The most distinctive feature of this site is a tryptophan two residues from the target's C-terminus, which the starting binder met with two of its helices. The target was an Arm DNA-binding domain-containing protein from Rhodobacterales, possibly one domain of a longer chain, and the binder was a 90-residue minibinder. No binding was measured for anything described here: structures and effects alike are predictions.

The target sequence was: MPVLSDAKVRALKPKEKPYKQADFDGLFLLVNPGGSKLWRCKYRWMGKEKLLSFGKYPDLSLKQARAQRDDARKLLAEPQFPSRPPWLC

The starting binder was: STIEKLKNILRKMIKYIDEFDRVMDAADQNDDDKKKQKKYKKEKKKILKKLKKLAKKFKKIAKKDPNVPEELKQMFHAIEKVIILFKRNQ

In silico complex, binder last:
């Protein structure tokens, strides 16, 4: 089962500090103290974990954010340089 | 040499990818500041333009040399995929 639902996303309240609410397969929602809810997605690149920004809830729905996560994973299906070559500094 | 030219292009492209990531994070940290959002959008567009120019340069040089190591071509293709994600995320 997915970790997030539409109801849960709607119900998330801001806190004094930014916090993350995970879905699955690298997608999470960043909830900022001002009340904005931003879709972020983890990916691995050159041995590093990096983050994509997809946009704000509700302009981008949970379903749309999951579709963008799936598209990103499909595009990056092969490992993107699991180790860093030595000439790259 | 041709190989060193290609390596330098890839180093620059990776540097700009890292900068784009930093700008994306800054934009999320300042999502309620419209002046900063305008600035970050311009910065992202400038970085993508530089990546596009470097990608064209890489392709032009690599097309002329049959001895380009496969590692460099594979790294370039991976970079192109990340640029596609950045364009969607603009």
């Amino acid at each position: 089962m997915p970790v997030l639902s539409d109801a849960k996303v709607r119900a998330l309240k801001p806190k004094e500090k930014p916090y993350k609410q995970a879905d699955f397969d690298g997608l999470f929602l960043l909830v900022n103290p001002g009340g904005s809810k931003l879709w972020r997605c983890k990916y691995r690149w050159m041995g590093k974990e990096k983050l994509l920004s997809f946009g704000k809830y509700p302009d981008l729905s949970l379903k749309q954010a999951r579709a963008q996560r799936d598209d990103a994973r499909k595009l990056l299906a092969e490992p993107q340089f699991p180790s860093r070559p030595p000439w790259l500094c | 040499s041709t190989i060193e030219k290609l390596k330098n292009i890839l180093r620059k492209m990776i540097k700009y990818i890292d900068e784009f990531d930093r700008v994306m994070d800054a934009a999320d940290q300042n999502d309620d500041d419209k002046k900063k959002q305008k600035k970050y959008k311009k910065e992202k567009k400038k970085i993508l333009k530089k990546l596009k120019k470097l990608a064209k340069k890489f392709k032009k040089i690599a097309k002329k040399d049959p001895n380009v190591p496969e590692e460099l071509k594979q790294m370039f293709h991976a970079i192109e995929k990340v640029i596609i994600l950045f364009k969607r995320n603009q």

In the starting model, the binder's Lys7, Leu10 and Arg11 on helix 1 and Leu72 and Met75 on helix 3 all met the target's Trp87. Further along helix 1, binder acids faced the target's Lys50 and Arg40, while Leu85 on helix 3 sat against a greasy patch made by the target's Leu52, Ala72, Leu75 and Leu76. Each design below was compared with the best one so far, the parent.

The first design combined isoleucine 17 to proline, glutamine 74 to phenylalanine and leucine 85 to asparagine. Ile17, in helix 1, packed on the target's Trp45; Gln74 had no steady contact; Leu85 filled the greasy patch. Binding by this variant was predicted to trail that of the parent by a wide margin, so the parent stayed. Pro17 still touched Trp45 and Phe74 gained Phe81, but Asn85 kept only Leu52 and Leu76. A likely reason is that a polar side chain suited the greasy patch poorly, though proline within a helix may also have hurt.

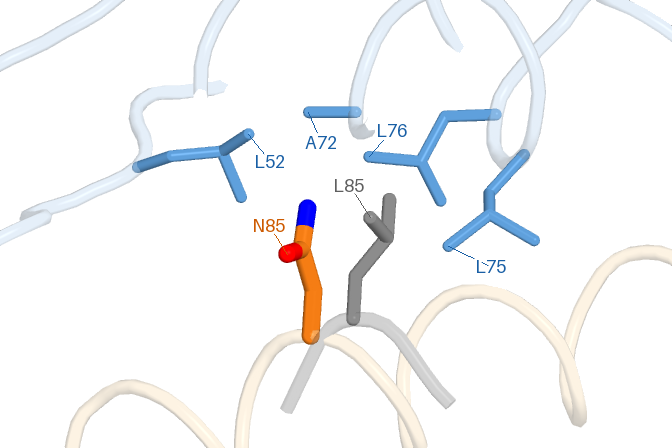
Close-up of leucine 85 to asparagine beside the target's Leu52, Ala72, Leu75 and Leu76, with the old side chain in gray, the new one in orange and the target in blue. Dashes in these pictures mark polar contacts in a single prediction; the text counts only contacts that most of the models share.

The next design carried arginine 11 to tyrosine, aspartate 31 to glutamate and glutamine 74 to lysine. Arg11 hydrogen-bonded to the backbone of the target's Trp87 and packed on Trp87 and Leu88. Asp31, in the loop after helix 1, bonded to Asn32 and Ser36 and paired with Lys56. Versus the parent, this variant was probably the weaker binder, and it was not carried forward. Tyr11 kept only Leu88, Glu31 lost Asn32 but held Ser36 and Lys56, and Lys74 found no steady partner. The lost hydrogen bond at Trp87 may have contributed.

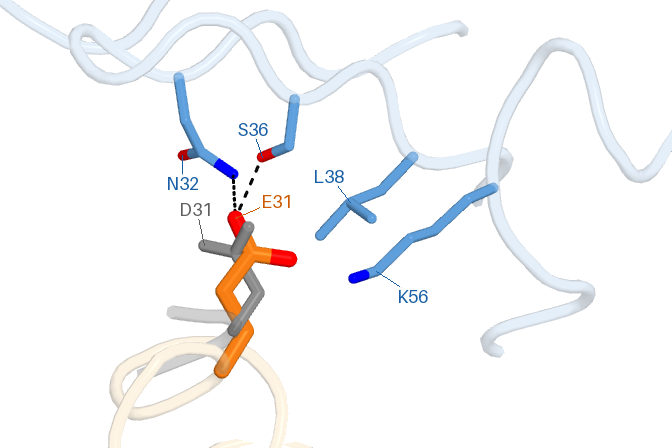
Close-up of aspartate 31 to glutamate, with the target's Asn32, Ser36, Leu38 and Lys56.

Aspartate 31 to glutamate came again, now with aspartate 18 to tyrosine. In the parent, Asp18 on helix 1 formed a salt bridge with the target's Lys50. Probably, the pair left the binder holding the target much less tightly, and the parent was kept. Tyr18 packed on Trp45 and Lys50 and hydrogen-bonded to Arg84, while Glu31 made only glancing contacts. Tyrosine has no negative charge to offer a lysine, which may explain part of the predicted loss.

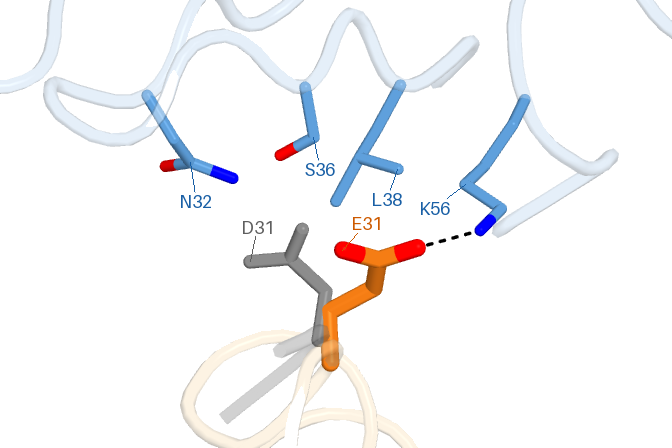
Close-up of aspartate 31 to glutamate in the design that also carried tyrosine 18, with the target's Asn32, Ser36, Leu38 and Lys56.

Three helix 3 and C-terminal positions then changed together: alanine 78 to glutamate, leucine 85 to asparagine and asparagine 89 to lysine. Ala78 packed on the target's Phe81, Leu85 on the greasy patch, and Asn89 on Ser53, with a hydrogen bond to that residue's backbone. The predicted consequence of the three mutations was much worse binding, and the parent stood. The model gave no trustworthy placement for the complex, so the new contacts cannot be read. Asparagine's polarity at 85 is again a plausible contributor.

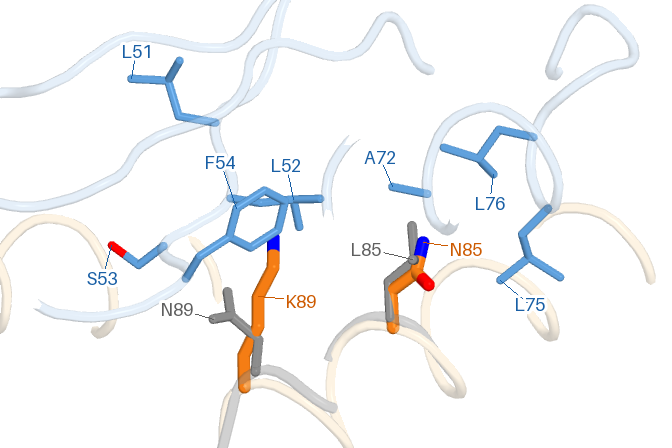
Close-up of leucine 85 to asparagine and asparagine 89 to lysine, laid onto the parent's pose, near the target's Leu51, Leu52, Ser53, Phe54, Ala72, Leu75 and Leu76.

Leucine 85 to tyrosine was paired with asparagine 89 to leucine, at two of the same positions and with the same parent contacts. Model output for the pair indicated binding about equal to the parent's, and the parent was retained. Tyr85 packed on all four residues of the patch, whereas Leu89 only brushed its neighbors. An aromatic ring is probably nonpolar enough to stand in for leucine at 85.

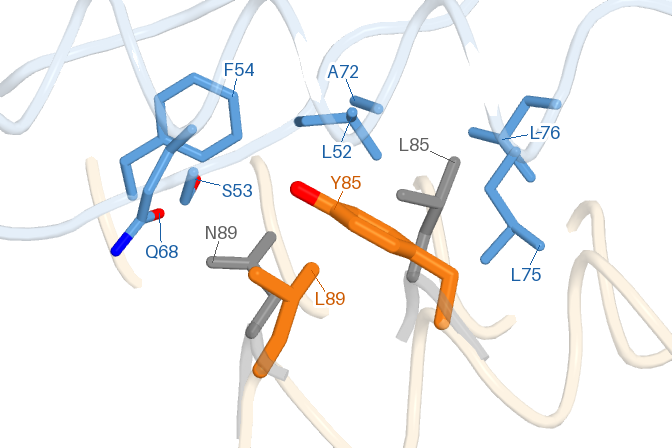
Close-up of leucine 85 to tyrosine and asparagine 89 to leucine, with the target's Leu52, Ser53, Phe54, Gln68, Ala72, Leu75 and Leu76.

Another design had alanine 78 to aspartate and valine 82 to glutamine. Ala78 packed on the target's Phe81 and Val82 on Trp45. Binding by this variant was predicted to surpass that of the parent, and both mutations were carried forward. Asp78 hydrogen-bonded to the backbone of Gln80 and Phe81; Gln82 bonded to Tyr43 and Lys50 while still packing on Trp45. The likely gain was polar contact added without giving up Trp45, though the two mutations were not separated.

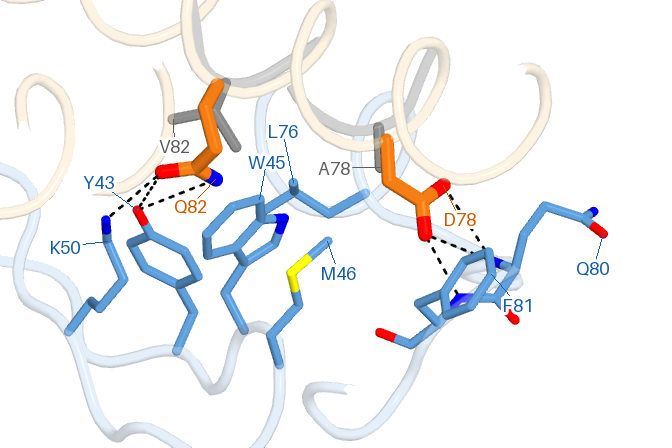
Close-up of valine 82 to glutamine and alanine 78 to aspartate, with the target's Tyr43, Trp45, Met46, Lys50, Leu76, Gln80 and Phe81.

On this new parent, methionine 75 to tryptophan was joined with leucine 85 to lysine. Met75 packed on the target's Met46, Phe81, Pro85, Trp87 and Leu88, and Leu85 on its usual patch. Versus the parent, the variant was probably by far the weaker binder, and it was dropped. No reliable pose came out, so contacts offer no explanation. A charged lysine in a greasy patch and a bulky ring at 75 are both reasonable suspects.

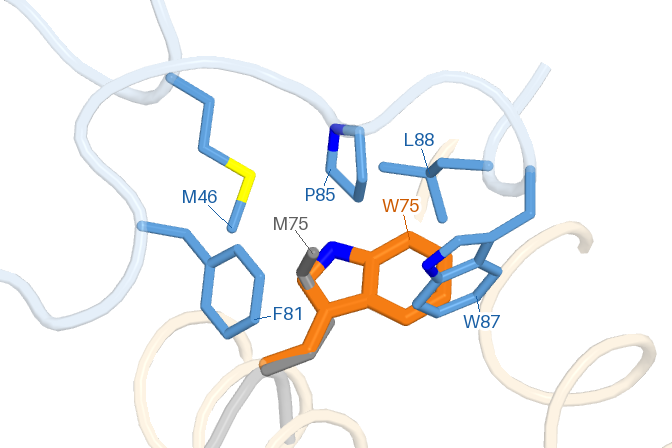
Close-up of methionine 75 to tryptophan, laid onto the parent's pose, with the target's Met46, Phe81, Pro85, Trp87 and Leu88.

Isoleucine 14 to phenylalanine came with aspartate 21 to glutamate and lysine 73 to leucine. Ile14 packed on the target's Trp45 and Leu88, Asp21 paired with Lys50, and Lys73 had no steady contact. Probably, the three together left the binder holding the target less tightly, and the parent stayed. Yet Phe14 added Met46 and Arg84 to its contacts, Glu21 kept its salt bridge, and Leu73 still touched nothing steadily. The contacts do not explain the result.

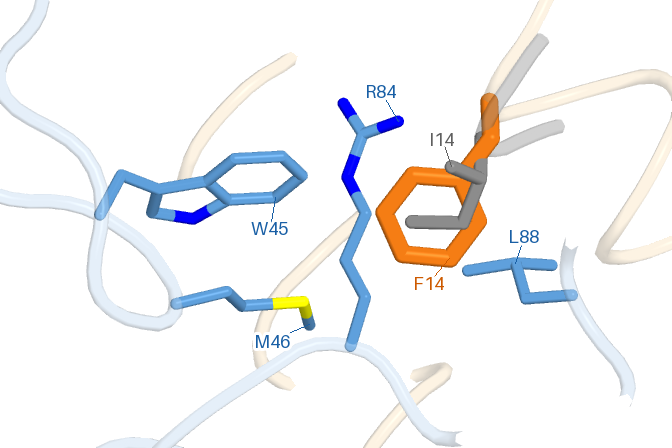
Close-up of isoleucine 14 to phenylalanine, with the target's Trp45, Met46, Arg84 and Leu88.

The same mutations at 14 and 21 were then joined by methionine 75 to valine, in place of the change at 73. Met75 still had its five target neighbors in the parent. The predicted consequence was much worse binding, and nothing was carried forward. Phe14 and Glu21 made the same contacts as before, but Val75 lost Phe81 and Leu88. The shorter side chain probably reached less of the surface.

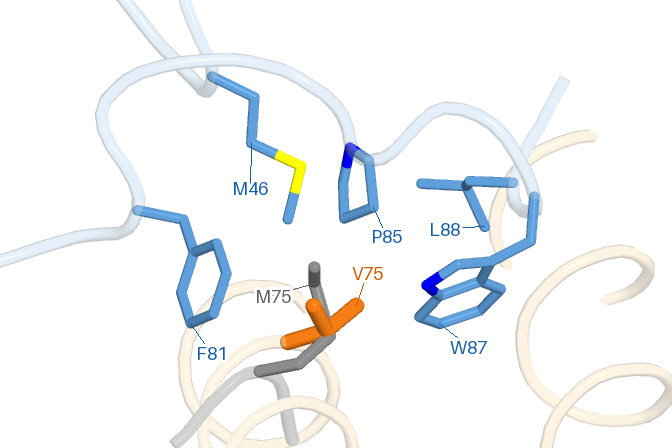
Close-up of methionine 75 to valine, with the target's Met46, Phe81, Pro85, Trp87 and Leu88.

Isoleucine 14 to valine was combined with lysine 81 to arginine. Lys81, on helix 3, packed on the target's Leu75 and hydrogen-bonded to its backbone. Model output for the pair showed binding much like the parent's, and the parent was kept. Val14 held Leu88 but lost Trp45; Arg81 packed on Leu75 and Glu78 and bonded to the backbone of Pro79. Both swaps preserved the character of the side chain, which fits a neutral prediction.

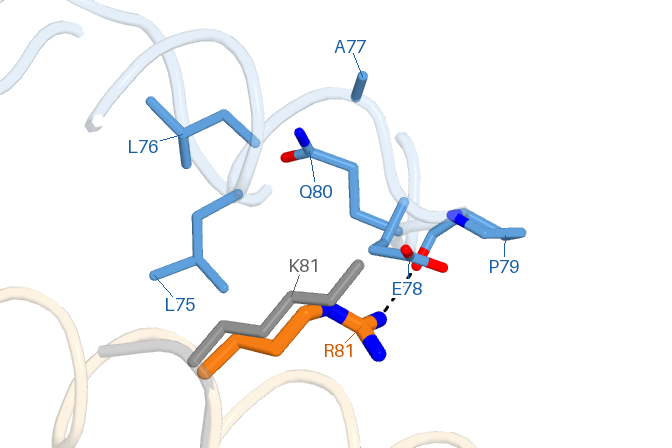
Close-up of lysine 81 to arginine, with the target's Leu75, Leu76, Ala77, Glu78, Pro79 and Gln80.

Methionine 24 to histidine, glutamine 82 to tryptophan and asparagine 89 to tryptophan made up the following design. Met24 only grazed the target, Gln82 bonded to Tyr43 and Lys50, and Asn89 packed on Leu52, Ser53 and Phe54. Binding by this variant was predicted to trail the parent's by a large margin, and the parent remained. His24 gained a hydrogen bond to Ser53 and Trp89 spread over Phe54, Gln68, Asp71, Ala72 and Leu75, but Trp82 lost its bond to Lys50. More contact at 89 did not bring better predicted binding, and the contacts do not settle why.

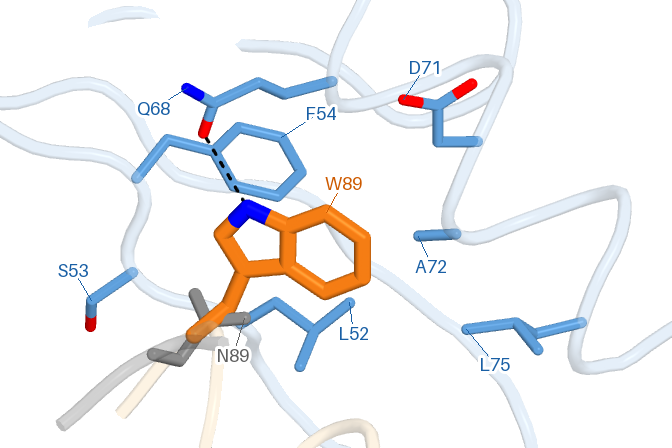
Close-up of asparagine 89 to tryptophan, with the target's Leu52, Ser53, Phe54, Gln68, Asp71, Ala72 and Leu75.

Methionine 75 to valine returned, this time with glutamine 82 to leucine. The parent's Met75 and Gln82 made the contacts already described. Versus the parent, this variant was probably the weaker binder, and it was set aside. Val75 kept only Met46 and Trp87, while Leu82 packed on Tyr43 and Trp45 without hydrogen bonds. Leucine cannot form side-chain hydrogen bonds, a likely part of the loss.

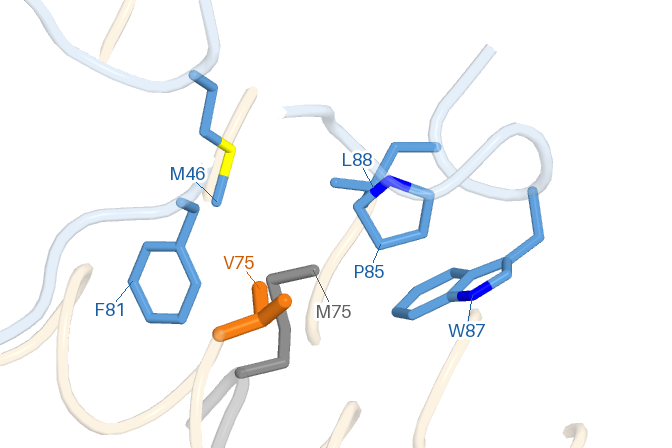
Close-up of methionine 75 to valine in the design that also carried leucine 82, with the target's Met46, Phe81, Pro85, Trp87 and Leu88.

Isoleucine 14 to phenylalanine appeared once more, with leucine 72 to proline and arginine 88 to methionine. Ile14 packed on Trp45 and Leu88, Leu72, near the start of helix 3, on Trp87, and Arg88 merely skimmed the target. Probably, the three together left the binder holding the target more tightly, and all were carried forward. Phe14 again reached Trp45, Met46, Arg84 and Leu88; Pro72 lost its steady contact; Met88 packed on Gln68 and Ala72. Added nonpolar contact at 14 and 88 may have outweighed the loss at 72.

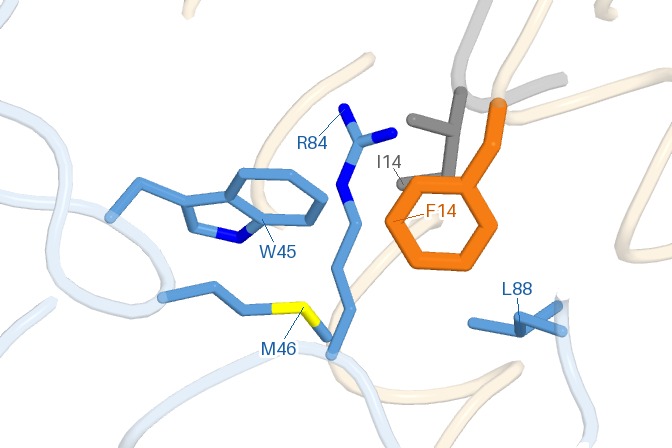
Close-up of isoleucine 14 to phenylalanine in the design that also carried proline 72 and methionine 88, with the target's Trp45, Met46, Arg84 and Leu88.

From that parent came glutamate 71 to valine, glutamine 82 to tyrosine and methionine 88 to histidine. Glu71 packed on the target's Phe81 and Trp87 and hydrogen-bonded to Trp87; Gln82 bonded to Tyr43 and Lys50; Met88 packed on Gln68 and Ala72. The predicted consequence was much worse binding, and the parent stood. Val71 kept only Phe81, Tyr82 packed on Trp45 and Lys50 without hydrogen bonds, and His88 barely met Gln68. The loss of polar contacts at 71 and 82 probably mattered.

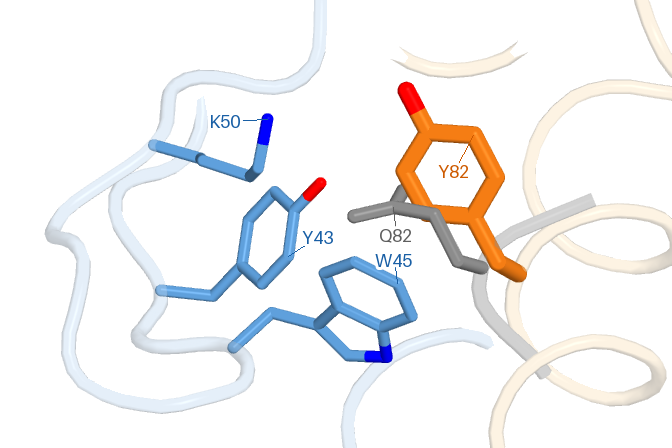
Close-up of glutamine 82 to tyrosine, with the target's Tyr43, Trp45 and Lys50.

Arginine 11 to serine and glutamate 71 to serine followed. Arg11 hydrogen-bonded to the backbone of Trp87 and packed on Leu88, and Glu71 gripped Trp87 and Phe81. Model output for the pair pointed to weaker binding than the parent's, which was retained. Both serines made only fleeting contacts. They were probably too short to replace what the longer side chains did.

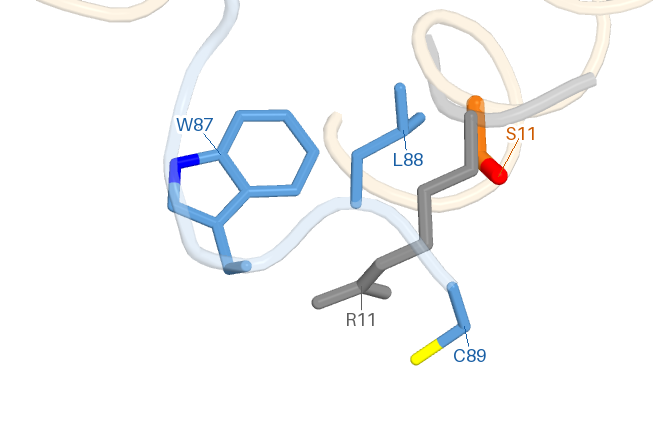
Close-up of arginine 11 to serine, with the target's Trp87, Leu88 and Cys89.

Leucine 10 to histidine was tried with glutamate 71 to lysine. Leu10 packed on Trp87, and Glu71 held the contacts just described. Binding by this variant was predicted to trail that of the parent, which was left unchanged. His10 only grazed Trp87 and Leu88, and Lys71 packed on Phe81 but lost Trp87. Weaker contact with Trp87 from both positions is the likeliest reason.

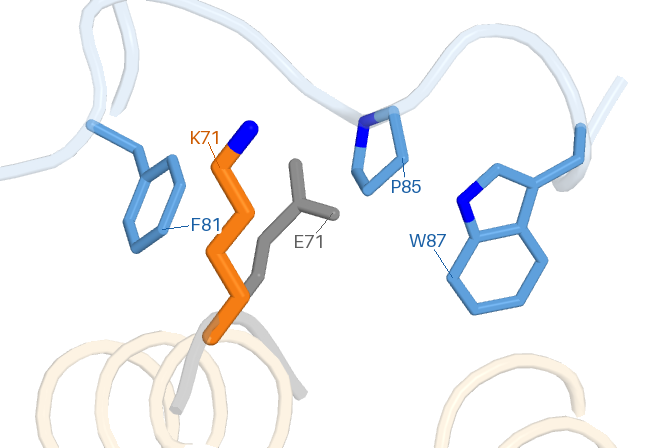
Close-up of glutamate 71 to lysine, with the target's Phe81, Pro85 and Trp87.

The best design overall was therefore the one with phenylalanine 14, proline 72 and methionine 88 added to aspartate 78 and glutamine 82. It was predicted to bind far better than the starting binder, with a confidently modelled interface.

Its sequence was: STIEKLKNILRKMFKYIDEFDRVMDAADQNDDDKKKQKKYKKEKKKILKKLKKLAKKFKKIAKKDPNVPEEPKQMFHDIEKQIILFKMNQ

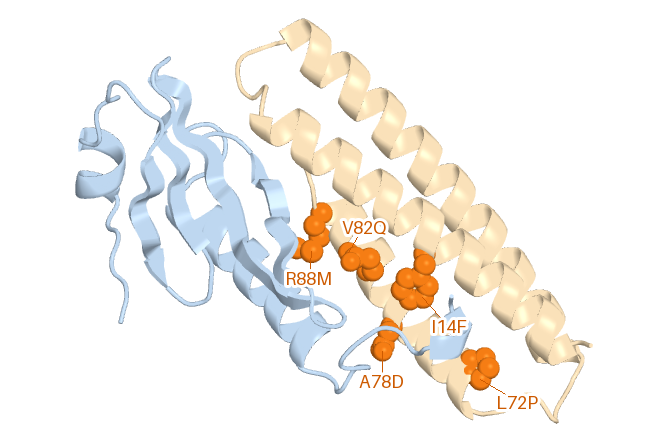
The whole final complex, with the target in pale blue, the binder in pale orange and the side chains that differ from the start as orange spheres.

What the predictions favor is a binder that holds Trp87 from both helices: a nonpolar side chain at 10, arginine at 11 and glutamate at 71. Every replacement tried at these positions was predicted to weaken binding, though always alongside other mutations. Leu72 also touched Trp87, yet proline there sat in the best design, so that contact seems dispensable. Position 75 favored methionine, since valine and tryptophan both came with predicted losses. Position 85 favored a large nonpolar side chain: leucine or tyrosine, not asparagine or lysine.

Around the strands, the predictions favor aspartate at 18, near Lys50 and Arg84, and glutamine at 82, which can bond to Tyr43 and Lys50 while packing on Trp45. Tryptophan, leucine and tyrosine at 82 all came with predicted losses. Aspartate at 78 looked favorable and glutamate did not, but each arrived with other changes. Aspartate at 31 seemed preferable to glutamate, with the same doubt. Phenylalanine at 14 made broad contacts in every design that had it, but was predicted to help only in one combination, so its value is less certain. The main things to avoid are polar or charged groups in the greasy patch, short side chains facing Trp87, and bulk added for its own sake, since wider contact did not reliably bring stronger predicted binding.